Side-chain recognition at a nonpolar site on 4-aminobutyrate aminotransferase

A protein surface made largely of aliphatic side chains and exposed backbone poses a double problem. A partner must fit nonpolar groups closely against it, yet also replace the hydrogen bonds that buried peptide groups would otherwise make with water. The site considered here, on 4-aminobutyrate aminotransferase from Burkholderiales, is such a surface, built from loops, short strands and helices, with a few charged residues among them.

The target sequence, which may be one domain of the enzyme, is: MAVLTVLDIIKDEGLLARATAIGERMRERLRGLAKQHHVIADVRGLGAMTGLELSTEGDLHRPATDLAAALKTEAAKRGLIILTCGNYNNIIRMMPPLTIEDAVLDEGLEIIEQSLVAAMQAQH

The starting design is a 68-residue minibinder: MIIQRDGEPINIYILLIPNDDGDYDEYEAYAYYDEDDGDIRYVLRNIRTGKATFLTEQEFADIILKYQ

The predicted pose of the binder on its target:
Amino acid sequence: MAVLTVLDIIKDEGLLARATAIGERMRERLRGLAKQHHVIADVRGLGAMTGLELSTEGDLHRPATDLAAALKTEAAKRGLIILTCGNYNNIIRMMPPLTIEDAVLDEGLEIIEQSLVAAMQAQH
Amino acid sequence: MIIQRDGEPINIYILLIPNDDGDYDEYEAYAYYDEDDGDIRYVLRNIRTGKATFLTEQEFADIILKYQ
Repeated sequence: MAVLTVLDIIKDEGLLARATAIGERMRERLRGLAKQHHVIADVRGLGAMTGLELSTEGDLHRPATDLAAALKTEAAKRGLIILTCGNYNNIIRMMPPLTIEDAVLDEGLEIIEQSLVAAMQAQH
Repeated sequence: MIIQRDGEPINIYILLIPNDDGDYDEYEAYAYYDEDDGDIRYVLRNIRTGKATFLTEQEFADIILKYQ
């Protein structure tokens, strides 16, 4: 019991620390992006799980479902596969593998920015 | 979140999913963009047997949240 339990605890703490670091890196970059683009109404998350909520002019009562779908498509064209969620499918859900390298994570975040700009331009 | 280069994923999820024997089966979970259909495909593949199953987006999101 004791040896295996201690090893399990140490492994769990290392994985939690990595998840926290990934999530903090993502949310820091995305919150910076939100300052430039009011369609990003909220950036939230827990551990490595990060949600990017899209709305019309930042108004949480006007979810931007079509923009989220366009962002997902533009990202896929650029090599980034992301998910949508929420009752209105207006939330971009991102949870990278915990083994992701920082450089790859940064590439994904750059693609998010490029894809958001392209998606906004495609909206009439 | 999966990043692809030249149509190939460069990161995938490795999941350990409990089985009925009190042990774990090891799975790859990944996604790709199917340019012919304009759709994203989500896959769960048992590494030992090679058996692959297509998932819905929601199933994919749920399983990586549960087992990663």

All structures and binding outcomes here are computational predictions, computed from modelled interfaces rather than measured. Each candidate is made from the best design so far, called the incumbent, and is compared with it. Mutations always refer to the binder.

1. M1Y replaces the binder's first residue, a loop methionine lying against target Leu80, Pro96, Leu105 and Gly108. The modelled interaction gets stronger, and this candidate becomes the incumbent. Tyr1 keeps those neighbors, reaches target Met26, Met94 and Ile100, and hydrogen-bonds to the backbone of Leu105 and Leu109. Its main chain also pairs with that of target Ile81. The ring probably fills a nonpolar pocket more completely, while its hydroxyl finds polar partners inside.

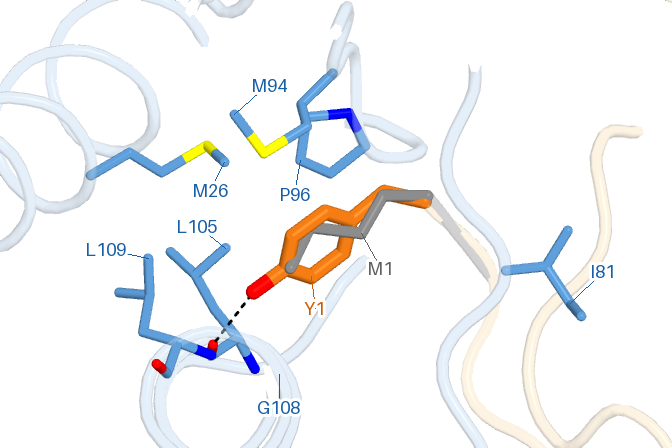
M1Y is shown near target Met26, Met94, Pro96, Leu105 and Leu109, with the old side chain gray, the new one orange and target residues blue. Dashes in these pictures mark polar contacts in a single prediction; some don't hold up in repeat predictions, and the text doesn't count them.

2. In I3D/Y33W, the binder gives up a loop isoleucine touching target Leu80 and Val104 and a strand tyrosine touching Ala76 and Lys77. The predicted loss is large. The model cannot place this binder reliably, so no new contacts can be read. A carboxylate near target Glu107 or an oversized indole could be responsible.

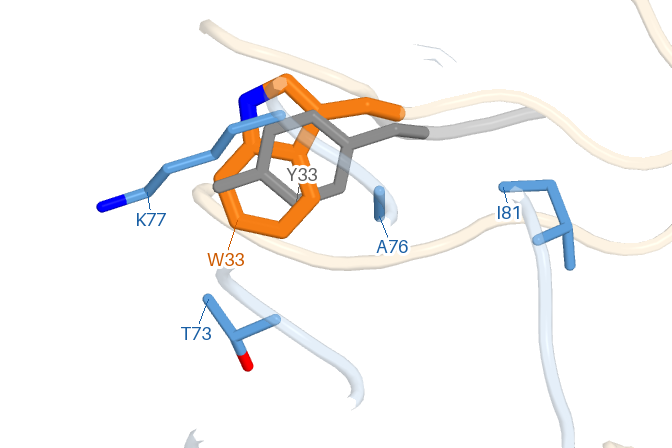
Y33W is shown with target Thr73, Ala76, Lys77 and Ile81.

3. Y1N/I10Y changes the pocket tyrosine and a loop isoleucine that rests on target Val104. The calculation strongly disfavors the pair. Binder Tyr10 touches Val104 and Gly79, but Asn1 has no lasting partner, and binder Gln4 loses its backbone bond to Gly79. Asparagine is probably too short and polar for the pocket, although the second mutation may contribute.

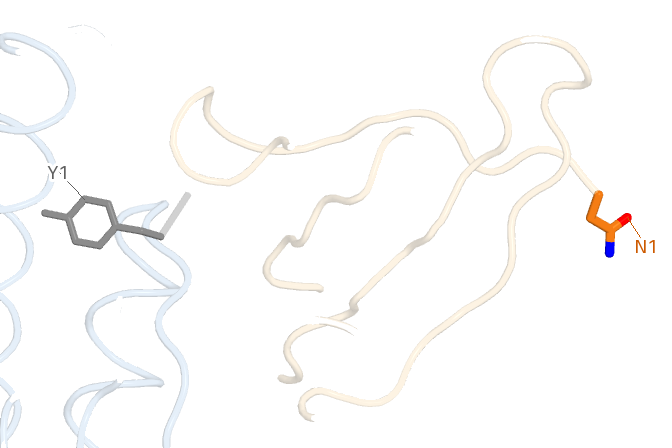
Y1N is shown with the old binder laid onto the new pose, and no target residue is close enough to draw.

4. I3R/F60A alters binder Ile3, beside target Leu80 and Val104, and the helical Phe60, which covers target Leu83. This candidate is predicted to bind much more weakly. Arg3 retains its neighbors and adds Ile111, a salt bridge to Glu107 and a hydrogen bond to the Gly79 backbone, whereas Ala60 loses steady contact. Uncovering Leu83 may cost more than an exposed ion pair returns, but the mutations are not separated.

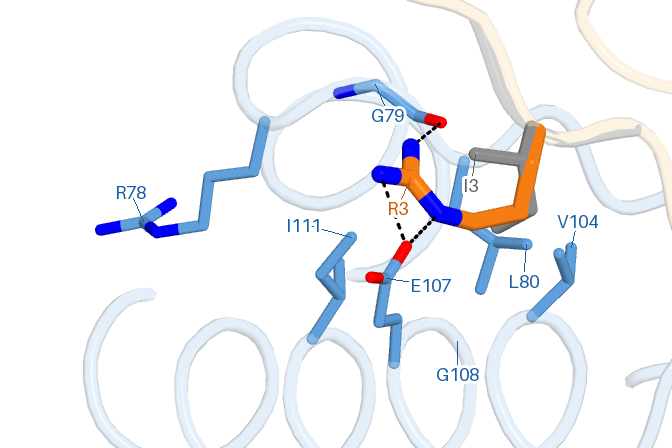
I3R is shown with target Gly79, Leu80, Val104, Glu107 and Ile111.

5. I2F/Q68S changes binder Ile2, which touches target Ile81 and pairs with its backbone, and the terminal Gln68, which hydrogen-bonds to the backbone of target Leu98. The result is a predicted loss. Phe2 reproduces the isoleucine's contacts, while Ser68 only grazes target Met95. Serine's shorter reach is the more visible explanation, though not an isolated one.

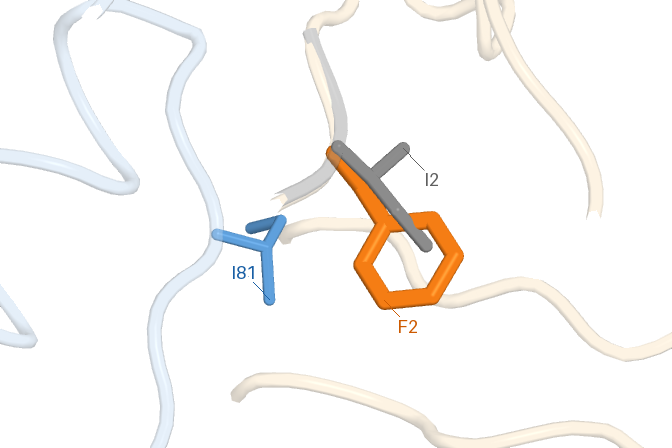
I2F is shown with target Ile81.

6. Y1M/Y33L restores methionine in place of the pocket tyrosine and replaces binder Tyr33, next to target Ala76 and Lys77. The modelled interaction gets weaker. Met1 returns to its original, narrower set of contacts without the tyrosine's hydrogen bonds, and Leu33 touches only Ala76. Undoing the first candidate's mutation could account for this, leaving the effect of Leu33 unknown.

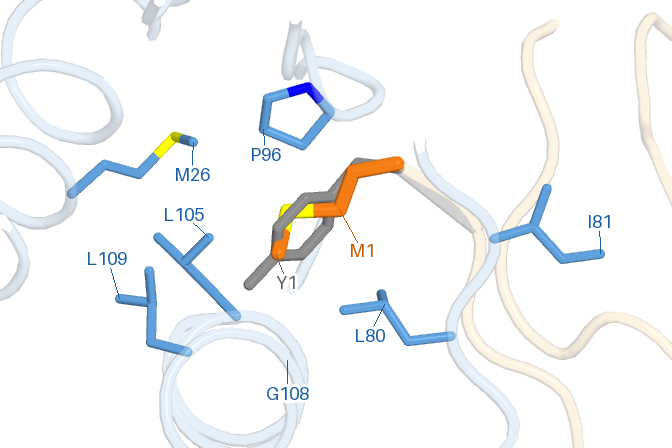
Y1M is shown with target Met26, Leu80, Pro96, Leu105 and Leu109.

7. Y42H/E57S substitutes two binder residues that meet target Leu83. Tyr42 lies on a strand, and the helical Glu57 also forms a salt bridge with target Lys72 and hydrogen-bonds to Thr84. Weaker binding is predicted. His42 hardly reaches Leu83, and Ser57 only brushes Leu83 and Lys72. Nonpolar cover and charge pairing diminish together, and either may matter.

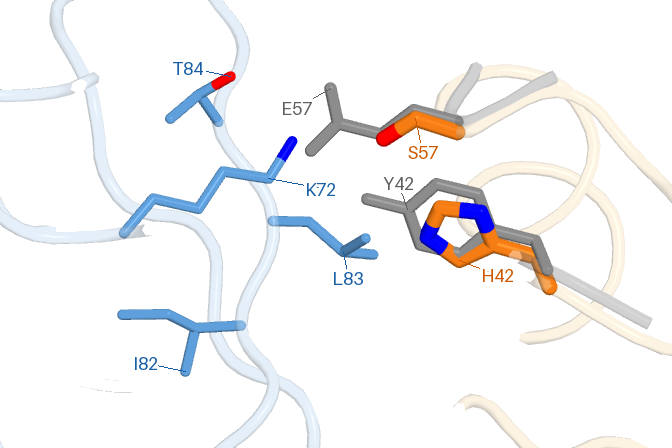
E57S and Y42H are shown with target Lys72, Ile82, Leu83 and Thr84.

8. Q68K alone replaces the glutamine that bonds to the backbone of target Leu98. It is disfavored by the calculation. Lys68 lies against target Met95 without that bond, and binder Leu65 loses contact with target Met49. An amide can both donate and accept hydrogen bonds, which may suit this exposed backbone better than lysine's amine or the short serine tried earlier.

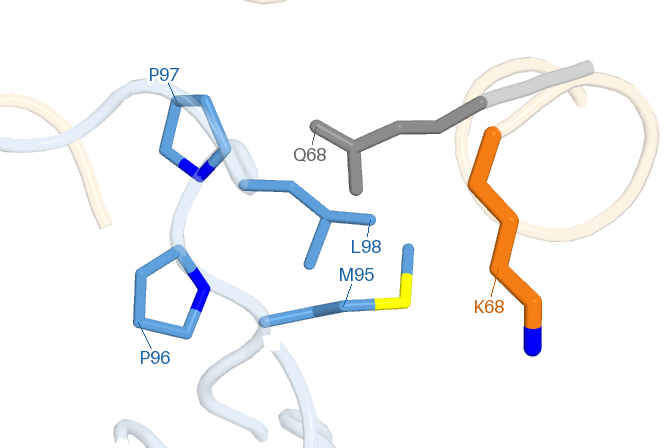
Q68K is shown with target Met95, Pro96, Pro97 and Leu98.

9. Y13L/Y42D exchanges two strand tyrosines of the binder. Tyr13 lies against target Pro96 and Pro97 and bonds to the Met95 backbone, while Tyr42 touches Leu83. Predicted binding falls sharply, and no dependable arrangement of the complex emerges. Leucine lacks a hydroxyl and aspartate is a poor partner for Leu83, but these explanations rest on chemistry alone.

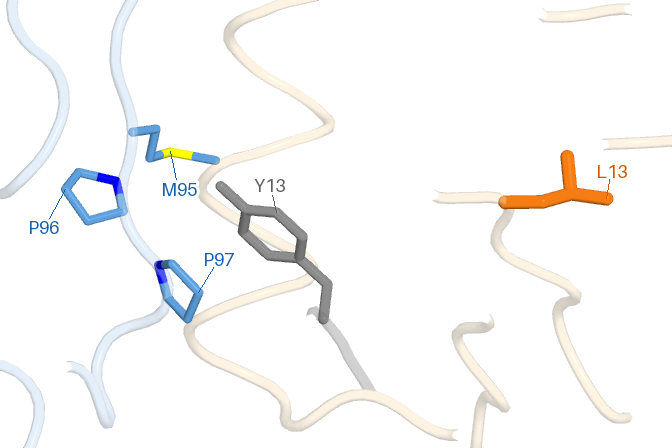
Y13L is shown laid onto the earlier design's pose, with target Met95, Pro96 and Pro97.

10. Q4I/Y33L changes binder Gln4, which pairs with the backbone of target Gly79 and touches Gly79 and Ile81, together with Tyr33, beside Ala76 and Lys77. The candidate is predicted to bind more tightly and becomes the incumbent. Ile4 keeps the glutamine's contacts, Leu33 has no steady ones, and binder Ile40 loses target Lys72 and Ala76. The contacts do not explain the gain. A β-branched residue may favor the extended backbone and complement Ile81, but neither mutation is tested alone.

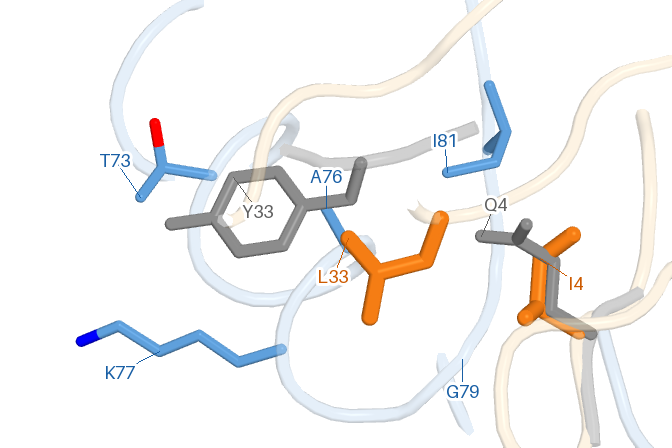
Q4I and Y33L are shown with target Ala76, Lys77, Gly79 and Ile81.

11. I3N/I12E replaces two binder loop isoleucines, Ile3 against target Leu80 and Val104, and Ile12 at the fringe of Pro97 and Thr99. The calculation favors the pair, and both mutations are carried forward. Asn3 gives up Leu80 but still touches Val104 and now hydrogen-bonds to its backbone, while Glu12 remains peripheral. The new bond is a plausible source of the gain, although the glutamate may share the credit.

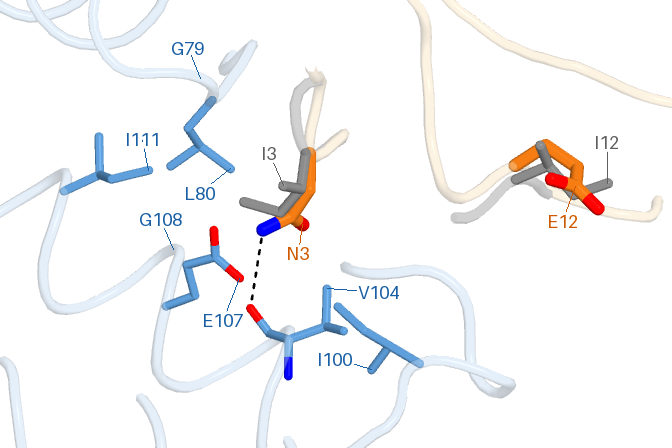
I3N and I12E are shown with target Gly79, Leu80, Val104 and Glu107.

12. E12Y/A31K changes the peripheral glutamate and binder Ala31, a small strand residue facing target Ile81. A large predicted loss follows, with no trustworthy placement of the binder. Lysine may force bulk and charge into a close nonpolar contact, but an effect of Tyr12 cannot be excluded.

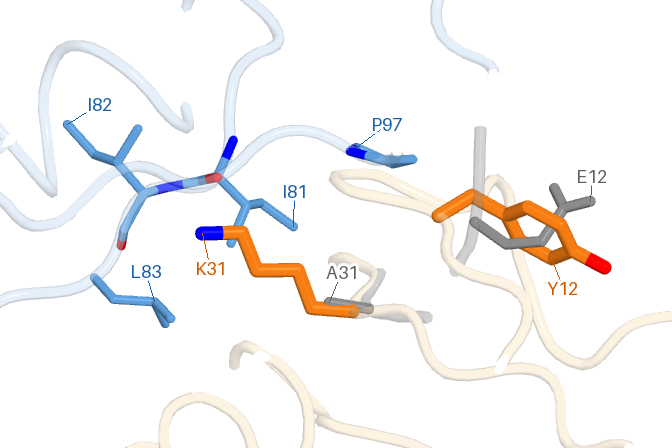
E12Y and A31K are shown laid onto the earlier design's pose, with target Ile81, Ile82, Leu83 and Pro97.

13. Y1F/I4A removes the hydroxyl from the pocket tyrosine and shortens binder Ile4, which touches target Gly79 and Ile81. The modelled interaction gets much weaker. Phe1 fills the same pocket, reaches target Ile112 and pairs with the Ile81 backbone, but makes no bonds to Leu105 or Leu109. Ala4 keeps only its backbone bond, and binder Ala61 loses its bond to target Arg93. Both the hydroxyl and the branched side chain may be important.

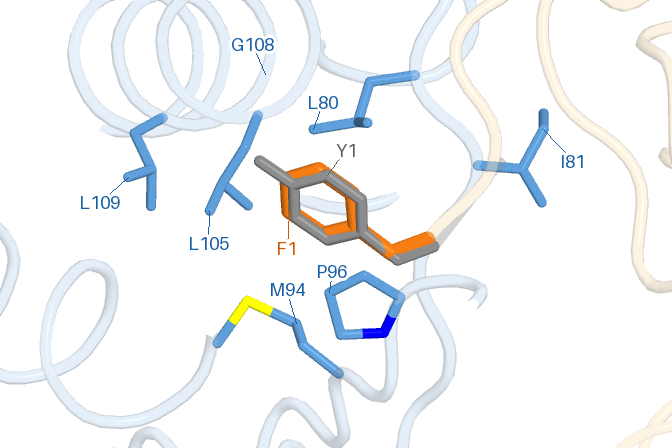
Y1F is shown with target Leu80, Met94, Pro96, Leu105 and Leu109.

14. Y1H/E12A replaces the pocket tyrosine and the glutamate that skirts target Pro97 and Thr99. This combination is heavily disfavored by the calculation. The binder shifts, His1 has no persistent contact, and Ala12 just grazes Pro97. Binder Ile2 and Asn3 lose their hydrogen bonds, though Asn11 gains one to the target Ile81 backbone. A smaller, more polar ring probably fails to hold the terminal segment in place.

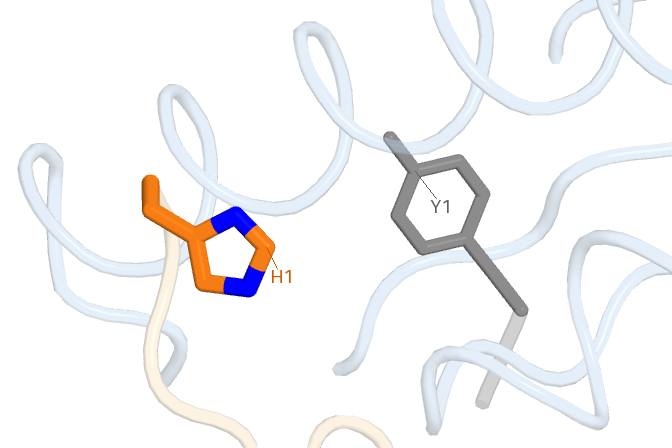
Y1H is shown with the old binder laid onto the new pose, and no target residue lies near enough to draw.

15. R5Q/A61I alters binder Arg5, which forms a salt bridge with target Glu107, and the helical Ala61, whose backbone bonds to target Arg93. Much weaker binding is predicted. Gln5 has no steady partner, and Ile61 touches target Leu83 but loses the Arg93 bond. The added nonpolar contact apparently cannot offset the polar losses, and isoleucine may also crowd the helix.

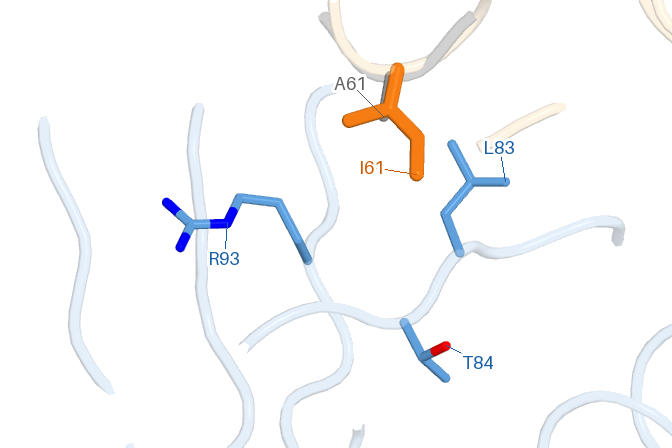
A61I is shown with target Leu83, Thr84 and Arg93.

16. I4A/Q68Y shortens binder Ile4, beside target Gly79 and Ile81, and replaces Gln68, which now touches Pro97 and Leu98 and bonds to the backbone of Pro96 and Leu98. The calculation returns a large loss. Ala4 no longer reaches Ile81, while Tyr68 adds Met95 and keeps the Leu98 bond but not the Pro96 bond. Binder Tyr13 and Leu65 lose contact with Pro96 and Met95, respectively. Candidate 13 also contains I4A and fares poorly, which suggests, without proving, that position 4 needs bulk.

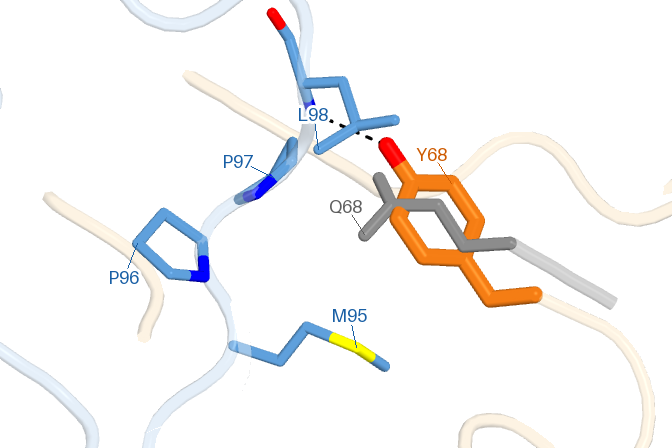
Q68Y is shown with target Met95, Pro96, Pro97 and Leu98.

17. Y1R/N11Q changes the pocket tyrosine and a binder loop asparagine in marginal contact with target Pro97, Ile100 and Val104. Predicted binding is far weaker, and the model finds no credible position for the binder. Burying arginine's charge in a nonpolar pocket seems a likelier cause than the conservative change at position 11.

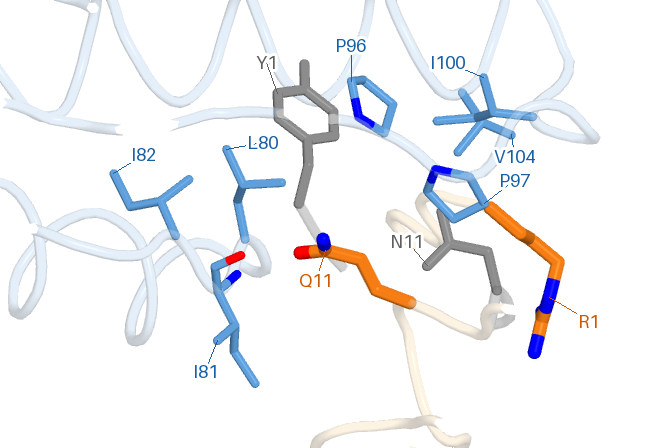
Y1R and N11Q are shown laid onto the earlier design's pose, with target Leu80, Ile81, Pro96, Ile100 and Val104.

The best design overall is candidate 11, carrying M1Y/I3N/Q4I/I12E/Y33L. It is predicted to bind far more tightly than the starting design, and its interface is modelled with confidence.

Its sequence is: YINIRDGEPINEYILLIPNDDGDYDEYEAYAYLDEDDGDIRYVLRNIRTGKATFLTEQEFADIILKYQ

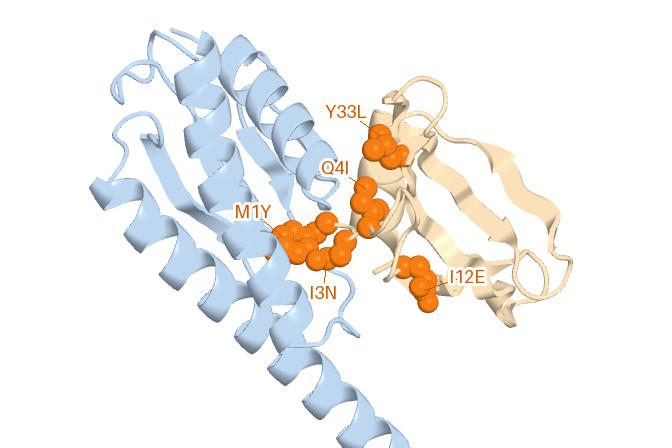
The final complex is shown with the target pale blue, the binder pale orange and the side chains that differ from the start as orange spheres.

The predictions favor, above all, tyrosine at binder position 1, with its ring among target Met26, Leu80, Met94 and Pro96 and its hydroxyl able to reach the helix backbone. Behind it they favor a segment that pairs with the backbone of target Ile81 and Gly79, with a neutral amide at position 3, a branched nonpolar residue at 4 and arginine at 5 facing Glu107. At the other terminus, glutamine at 68 suits the exposed backbone around target Leu98.

The remaining preferences, like those at positions 3 to 5, rest on paired mutations and are less certain. They include binder Tyr13 against the target's prolines, Tyr42 and Phe60 near Leu83, Glu57 opposite Lys72, and small residues at 31 and 61. Positions 12 and 33 contribute little direct contact. The calculations argue against small or charged residues in the pocket, new charges against target Ile81 or Leu83, and trading established hydrogen bonds for extra contact elsewhere.